User: The target is Tetrapyrrole biosynthesis glutamyl-tRNA reductase dimerisation domain-containing protein, from the TACK group, possibly just one domain of it.

Target sequence: MLIIQCISVQQTLLKEIEESRTWIDREKEETTYKRDLQKRIELINWVLENMKNPDIQPCPLIESKMNEIIDKINQTDSILKADKLHSELRILDWILYQVCINEK

Starting nanobody, numbered sequentially along the chain: EVQLVESGGGLVQPGGSLRLSCAASGFPFSYSVIAWFRQAPGKEREGVSGINTRDGSTYYADSVKGRFTISSDNAKNTVYLQMNSLRPEDTAVYYCARAIYRSRGDLIESLYDYWGKGTLVTVSS

Co-folded model of the target and the binder:
Amino acid sequence: MLIIQCISVQQTLLKEIEESRTWIDREKEETTYKRDLQKRIELINWVLENMKNPDIQPCPLIESKMNEIIDKINQTDSILKADKLHSELRILDWILYQVCINEK
Amino acid sequence: EVQLVESGGGLVQPGGSLRLSCAASGFPFSYSVIAWFRQAPGKEREGVSGINTRDGSTYYADSVKGRFTISSDNAKNTVYLQMNSLRPEDTAVYYCARAIYRSRGDLIESLYDYWGKGTLVTVSS
């Protein structure tokens, strides 16, 4: 049960990394989309690394990170900084769905 | 793929009732604010009602308080808007929208990242 669920989630997350890397490798210009894909890889790897530790509960971990970002959005006056934080929040929302909601 | 599918719109006489449904998939339903917005011809889209699917908190625009009731069925990933005592001024396309949880019941359009295609409600004698 847990092993089968972990393998399926890991495969989904690893596939997203591979697709993002392929896109990044093909894009020569530094665009907002390329930066968002790089952040997506970073956050997925962060989740995968923490999931190796059996003492860490992944769903509370992801939720806590999202709450930190929400607090930062509420505290910043910078449009550029807020836009970056909103992108990160959307990435974590997708990760939360894959890891904690979307079974099988 | 994120989906928000509205249903239940139609033609109704003043004083009548309709129940709108918004079926959701592709995002964490229990970590969401789901809201109804509406747009009448020639008018700006306006917030109607919202619900926080985690704690059940609700919000209503002043124009619909006491007449409309929002609810959720988290097991079905569905939000409902029960509309009673309908008036011609309620005629509009009603849209279901989703925000990542960060402010309860806030009906500011720019906070919603996913939108349905809408369902038409016509209140006419």

Expert: All structures here are modeled, so every effect on binding is a prediction rather than a measurement.

User: The nanobody's I100, in CDR3, rests against target L89, R90 and D93. What does I100K do?

Expert: This mutant underperforms the starting design in silico and has no reliable pose. Lysine could in principle pair with D93, but it probably fits poorly between greasy L89 and positive R90. The starting design remains the current lead.

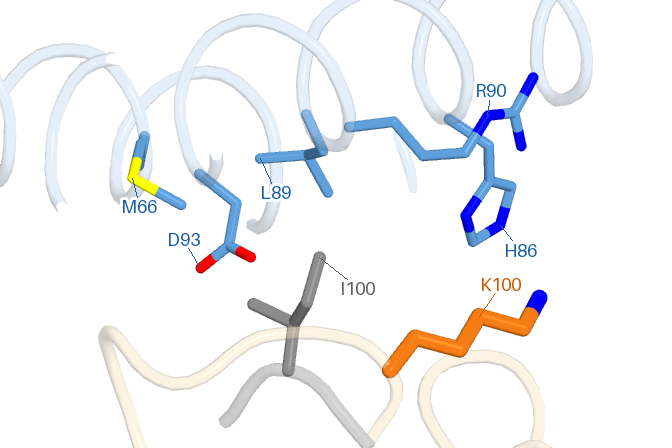
I100K near target L89, R90 and D93, with the old side chain gray, the new one orange and target residues blue. Only one of the repeated predictions is pictured each time, with dashes for its possible hydrogen bonds; the text follows the consensus of the predictions, so the two can differ.

User: What about S30K in CDR1, where serine makes no consistent contact with the target?

Expert: Predicted affinity is higher, and this becomes the current lead. K30 forms a salt bridge with target E63, apparently reaching a charge that serine is too short to engage.

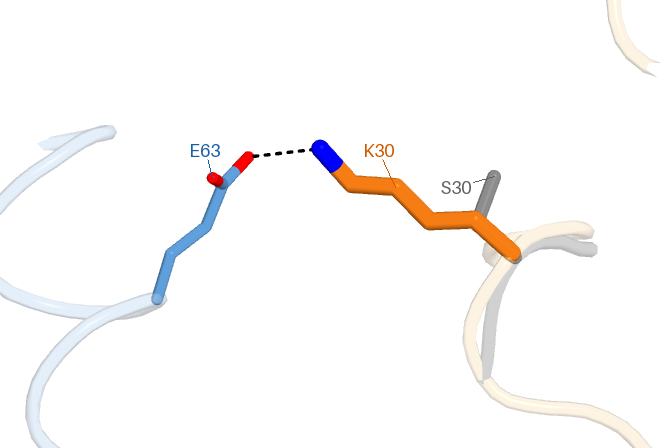
S30K beside target E63, with the old binder laid onto the new pose.

User: G26, also in CDR1, just grazes target Y97. How does G26D fare?

Expert: It underperforms the current lead in silico and is dropped. Its placement on the target is uncertain. The loop may need glycine's flexibility or small size, though such a faint contact explains little.

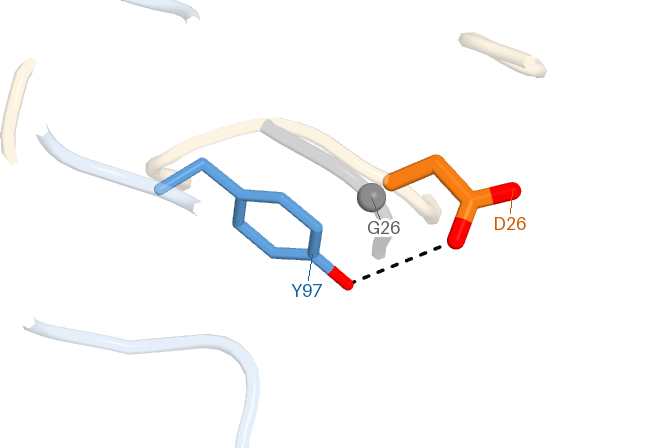
G26D beside target Y97.

User: In CDR3, R102 only brushes target H86. What happens with R102K?

Expert: Predicted affinity is about the same, so the current lead keeps arginine. Lysine finds no lasting contact, suggesting that the light touch on H86 contributes little.

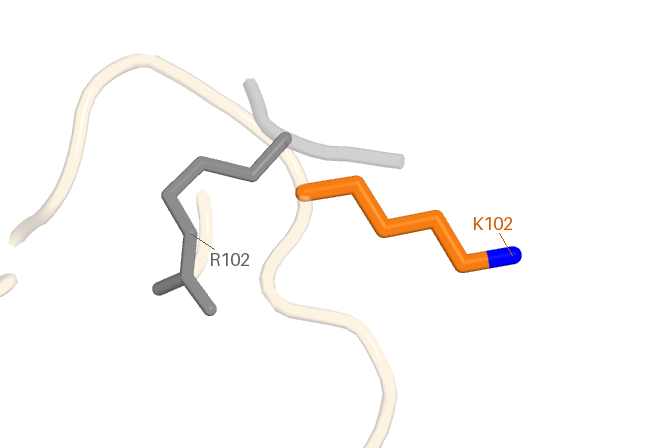
R102K, with the old binder laid onto the new pose and no target residue close enough to draw.

User: R54 in CDR2 hydrogen-bonds to target N67. And R54F?

Expert: The swap outperforms the current lead in silico and is carried forward. F54 lies against target I70, while the nanobody's Y31 gains a hydrogen bond to N67. The ring likely covers a hydrophobic spot while leaving N67 free for another partner.

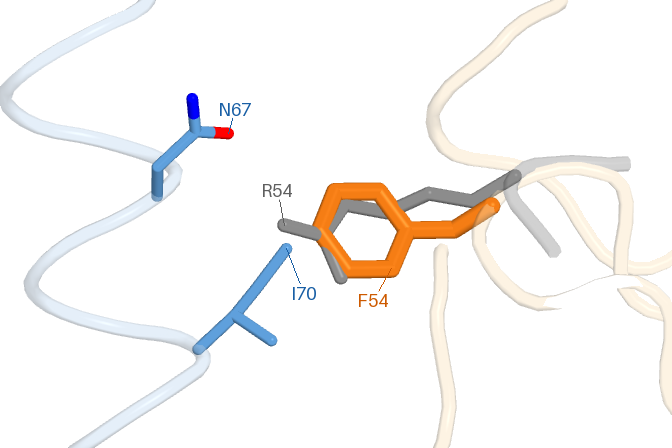
R54F near target N67 and I70.

User: Suppose K30R and I100P come together. K30 pairs with target E63, and I100 contacts target L89, R90 and D93.

Expert: Predicted affinity is far lower, and neither swap is kept. No dependable binding arrangement emerges. Arginine preserves the charge, whereas proline restricts the backbone and might distort CDR3, but their effects cannot be separated here.

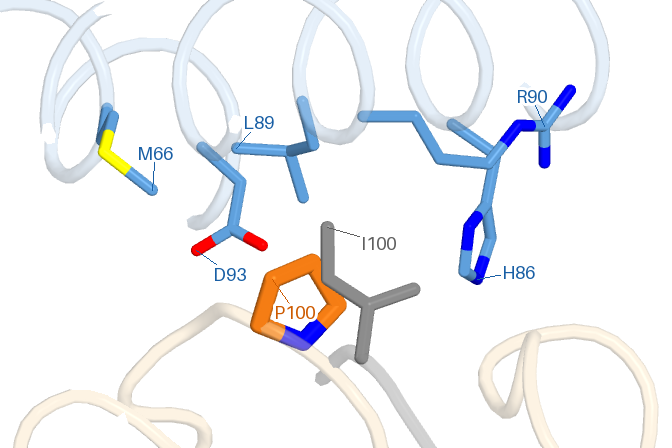
I100P, one of the paired swaps, near target L89, R90 and D93.

User: Y31 in CDR1 nestles against target M66, I70 and L96 and hydrogen-bonds to N67. What does Y31F give?

Expert: It underperforms by a wide margin in silico, so tyrosine stays. F31 still meets M66, I70 and L96, and also touches E63, but the bond to N67 is gone. Since the swap removes only a hydroxyl, that hydrogen bond looks important.

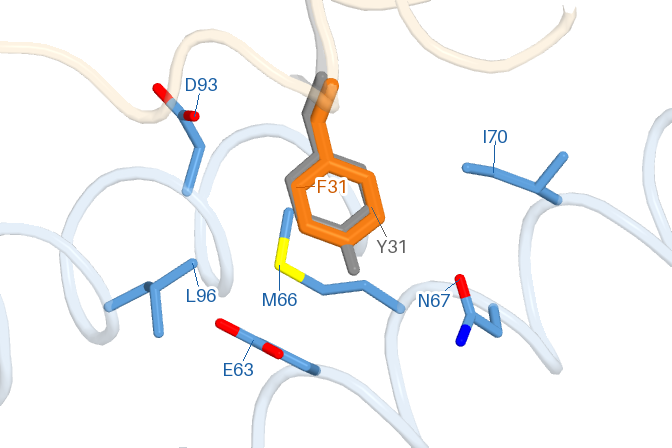
Y31F among target E63, M66, N67, I70 and L96.

User: How about G26R with Y101S? G26 skims target Y97, while Y101 in CDR3 leans on target I70 and L89 and hydrogen-bonds to N74.

Expert: The pair has much lower predicted affinity and is set aside. The model cannot place this mutant with confidence. Serine gives up tyrosine's ring and reach, and arginine may crowd CDR1, so either or both could be responsible.

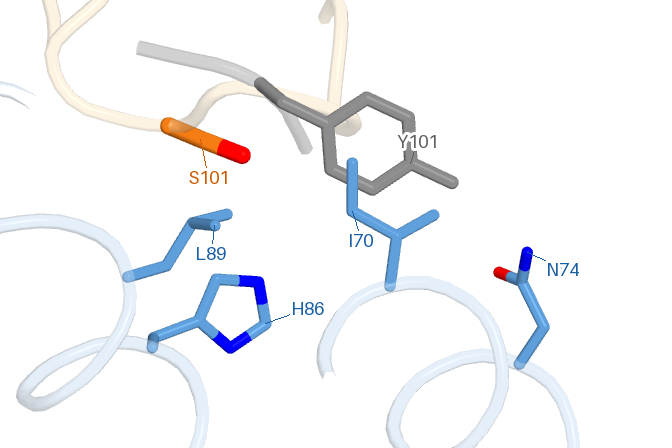
Y101S near target I70, N74 and L89, with the mutant laid onto the earlier design's pose.

User: And Y101L alone, replacing that same tyrosine at target I70, L89 and N74?

Expert: Predicted affinity is again far lower, leaving the current lead in place. There is no trustworthy pose. Leucine is hydrophobic but lacks both the flat ring and a group to bond with N74, so greasiness alone seems insufficient.

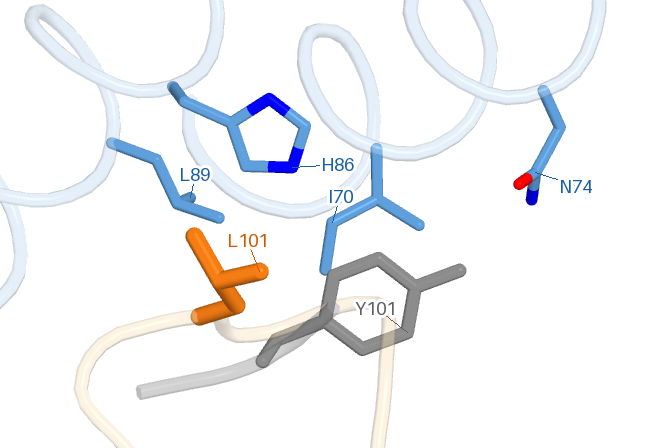
Y101L near target I70, N74 and L89, with the mutant laid onto the earlier design's pose.

User: Back at the nanobody's Y31, with its packing on target M66, I70 and L96 and its bond to N67, what does Y31P do?

Expert: In silico it underperforms badly and is discarded. Its position on the target is unresolved. Proline offers neither an aromatic ring nor a hydroxyl, and may also bend CDR1.

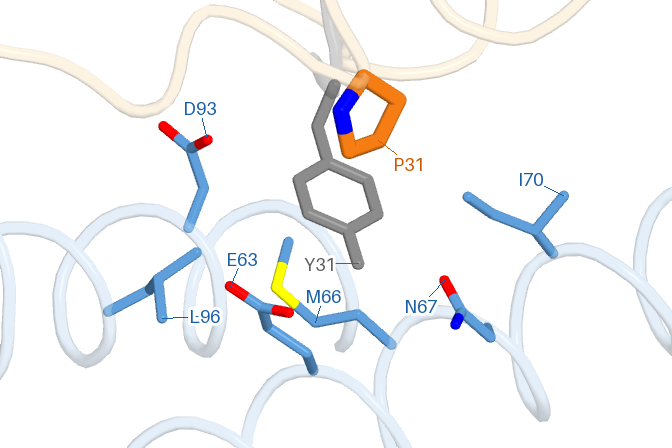
Y31P near target M66, N67, I70 and L96, with the mutant laid onto the earlier design's pose.

User: What about Y31T, against those same target residues?

Expert: Much lower predicted affinity rules this one out too, and no convincing pose appears. Threonine has a hydroxyl, but is probably too short to reach N67 or fill the ring's space.

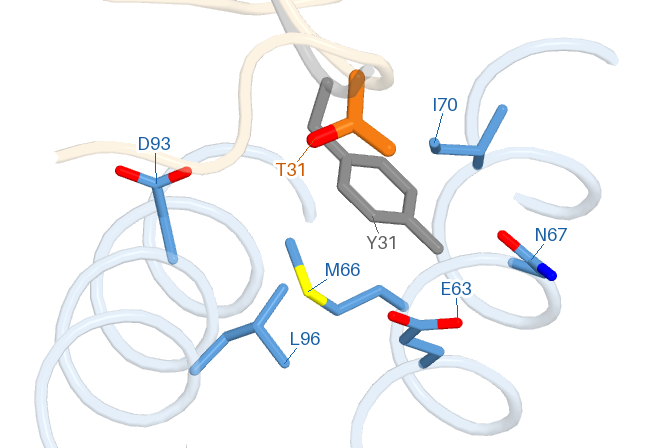
Y31T near target M66, N67, I70 and L96, with the mutant laid onto the earlier design's pose.

User: And Y31W in that spot?

Expert: It greatly underperforms the current lead in silico, so Y31 remains. The docking is again uncertain. Tryptophan is bulkier and holds its hydrogen-bond donor elsewhere. Together, these swaps suggest that the site needs both tyrosine's shape and the hydroxyl at its tip.

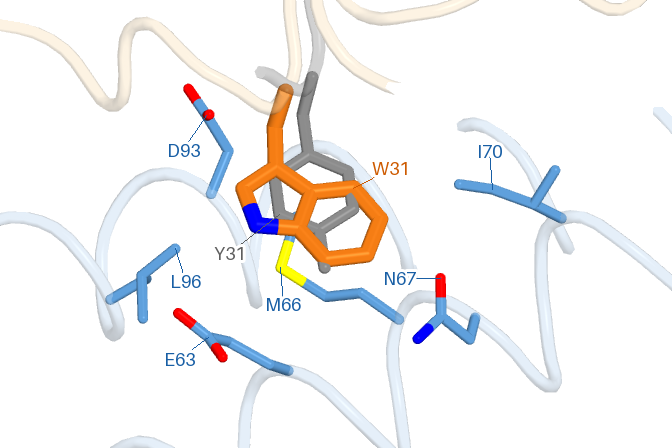
Y31W among target M66, N67, I70 and L96.

User: S103 in CDR3 makes only glancing contact with target I73 and N74. What comes of S103N?

Expert: Predicted affinity is higher, making this the current lead. N103 settles against I73 and hydrogen-bonds to N74. Its longer amide side chain seems to close a gap that serine leaves open.

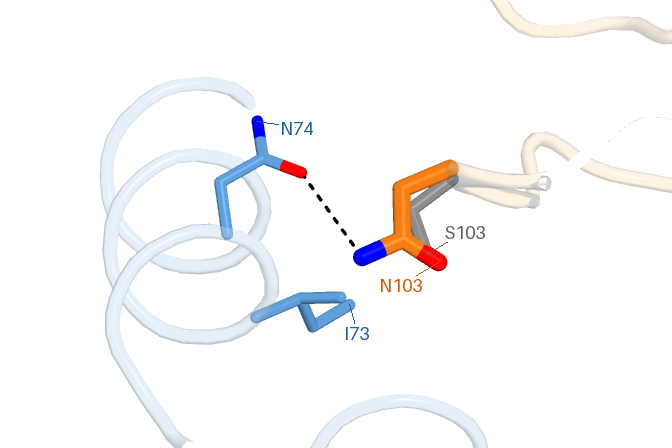
S103N beside target I73 and N74.

User: P28 in CDR1 sits against target D93, L96 and I101. How does P28V compare?

Expert: The two are roughly level in silico, and proline is retained. V28 keeps those contacts, touches target Y97 and makes a backbone hydrogen bond to D93, while the nanobody's Y101 picks up target I73. Extra contacts bring no clear gain, perhaps because losing proline's rigidity offsets them.

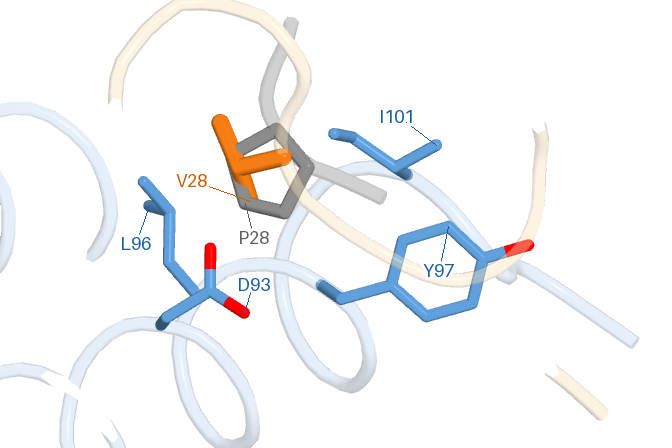
P28V near target D93, L96, Y97 and I101.

User: What about T53I with I100V? T53 in CDR2 has no regular target contact, and I100 lies against target L89, R90 and D93.

Expert: Together they outperform the current lead in silico, and both are carried forward. I53 still has no stable partner on the target, and V100 touches the same residues as isoleucine. The contacts do not explain the gain, and neither swap can be credited alone.

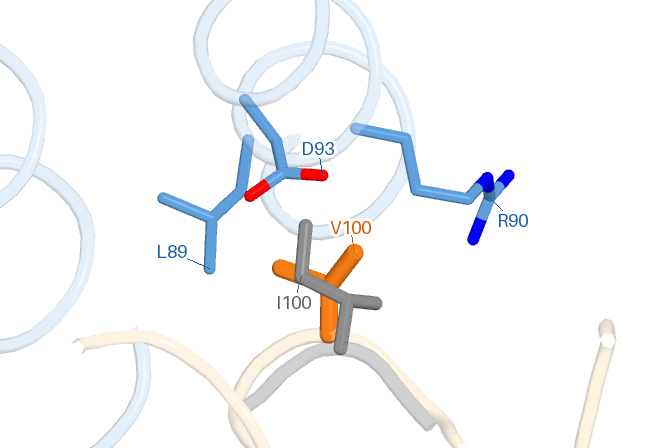
I100V, one of the paired swaps, against target L89, R90 and D93.

User: F27 in CDR1 lightly touches target D93 and Y97, and R98 in CDR3 forms a salt bridge with D93. What happens with F27L and R98N?

Expert: Predicted affinity is far lower, so the current lead stands. The mutant has no well-defined pose. Neutral asparagine cannot keep the salt bridge, a plausible cause, but losing the F27 ring could also unsettle CDR1.

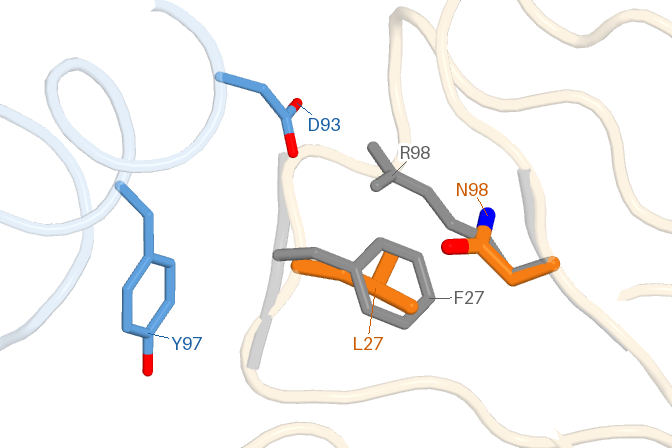
F27L and R98N near target D93 and Y97, with the mutant laid onto the earlier design's pose.

User: Which design is best overall?

Expert: The one carrying S30K, T53I, R54F, I100V and S103N. It far outperforms the starting nanobody in silico, and its interface is modeled with confidence.

Final sequence: EVQLVESGGGLVQPGGSLRLSCAASGFPFKYSVIAWFRQAPGKEREGVSGINIFDGSTYYADSVKGRFTISSDNAKNTVYLQMNSLRPEDTAVYYCARAVYRNRGDLIESLYDYWGKGTLVTVSS

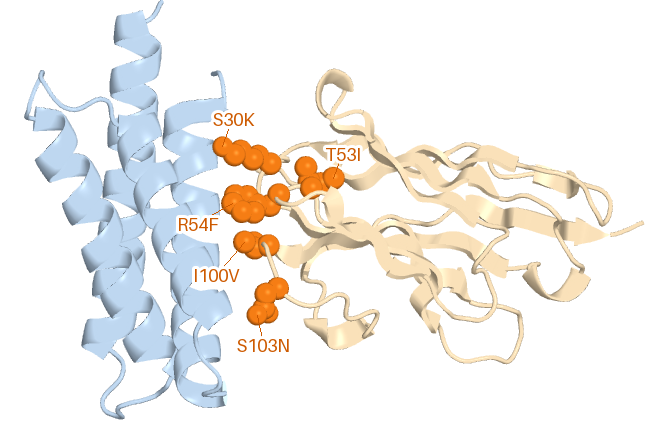
The whole final complex, with the target pale blue, the binder pale orange and side chains that differ from the start as orange spheres.

User: So what does this target want from a binder?

Expert: The predictions favor hydrophobic packing on its helical surface, combined with well-placed polar partners. Nanobody Y31 covers target M66, I70 and L96 while bonding to N67, and nanobody Y101 covers target I70 and L89 while bonding to N74. Both positions appear to need tyrosine's combination of ring and hydroxyl.

Around them, the predictions favor positive residues facing the target's acids: K30 for E63 and R98 for D93, although R98 is never changed alone. They also favor an aromatic ring at nanobody position 54 against target I70, and an amide at 103 for target I73 and N74. Position 100 suits a branched hydrophobic residue beside target L89. Position 28 accepts proline or valine against target L96 and I101, and 102 takes arginine or lysine. I53 accompanies a predicted gain, but its role is unclear.

The modeled results argue against replacing either tyrosine, or putting lysine at nanobody position 100 or aspartate at 26. Proline at 100, arginine at 26 or 30, leucine at 27 and asparagine at 98 also warrant caution, though each appears only alongside another swap.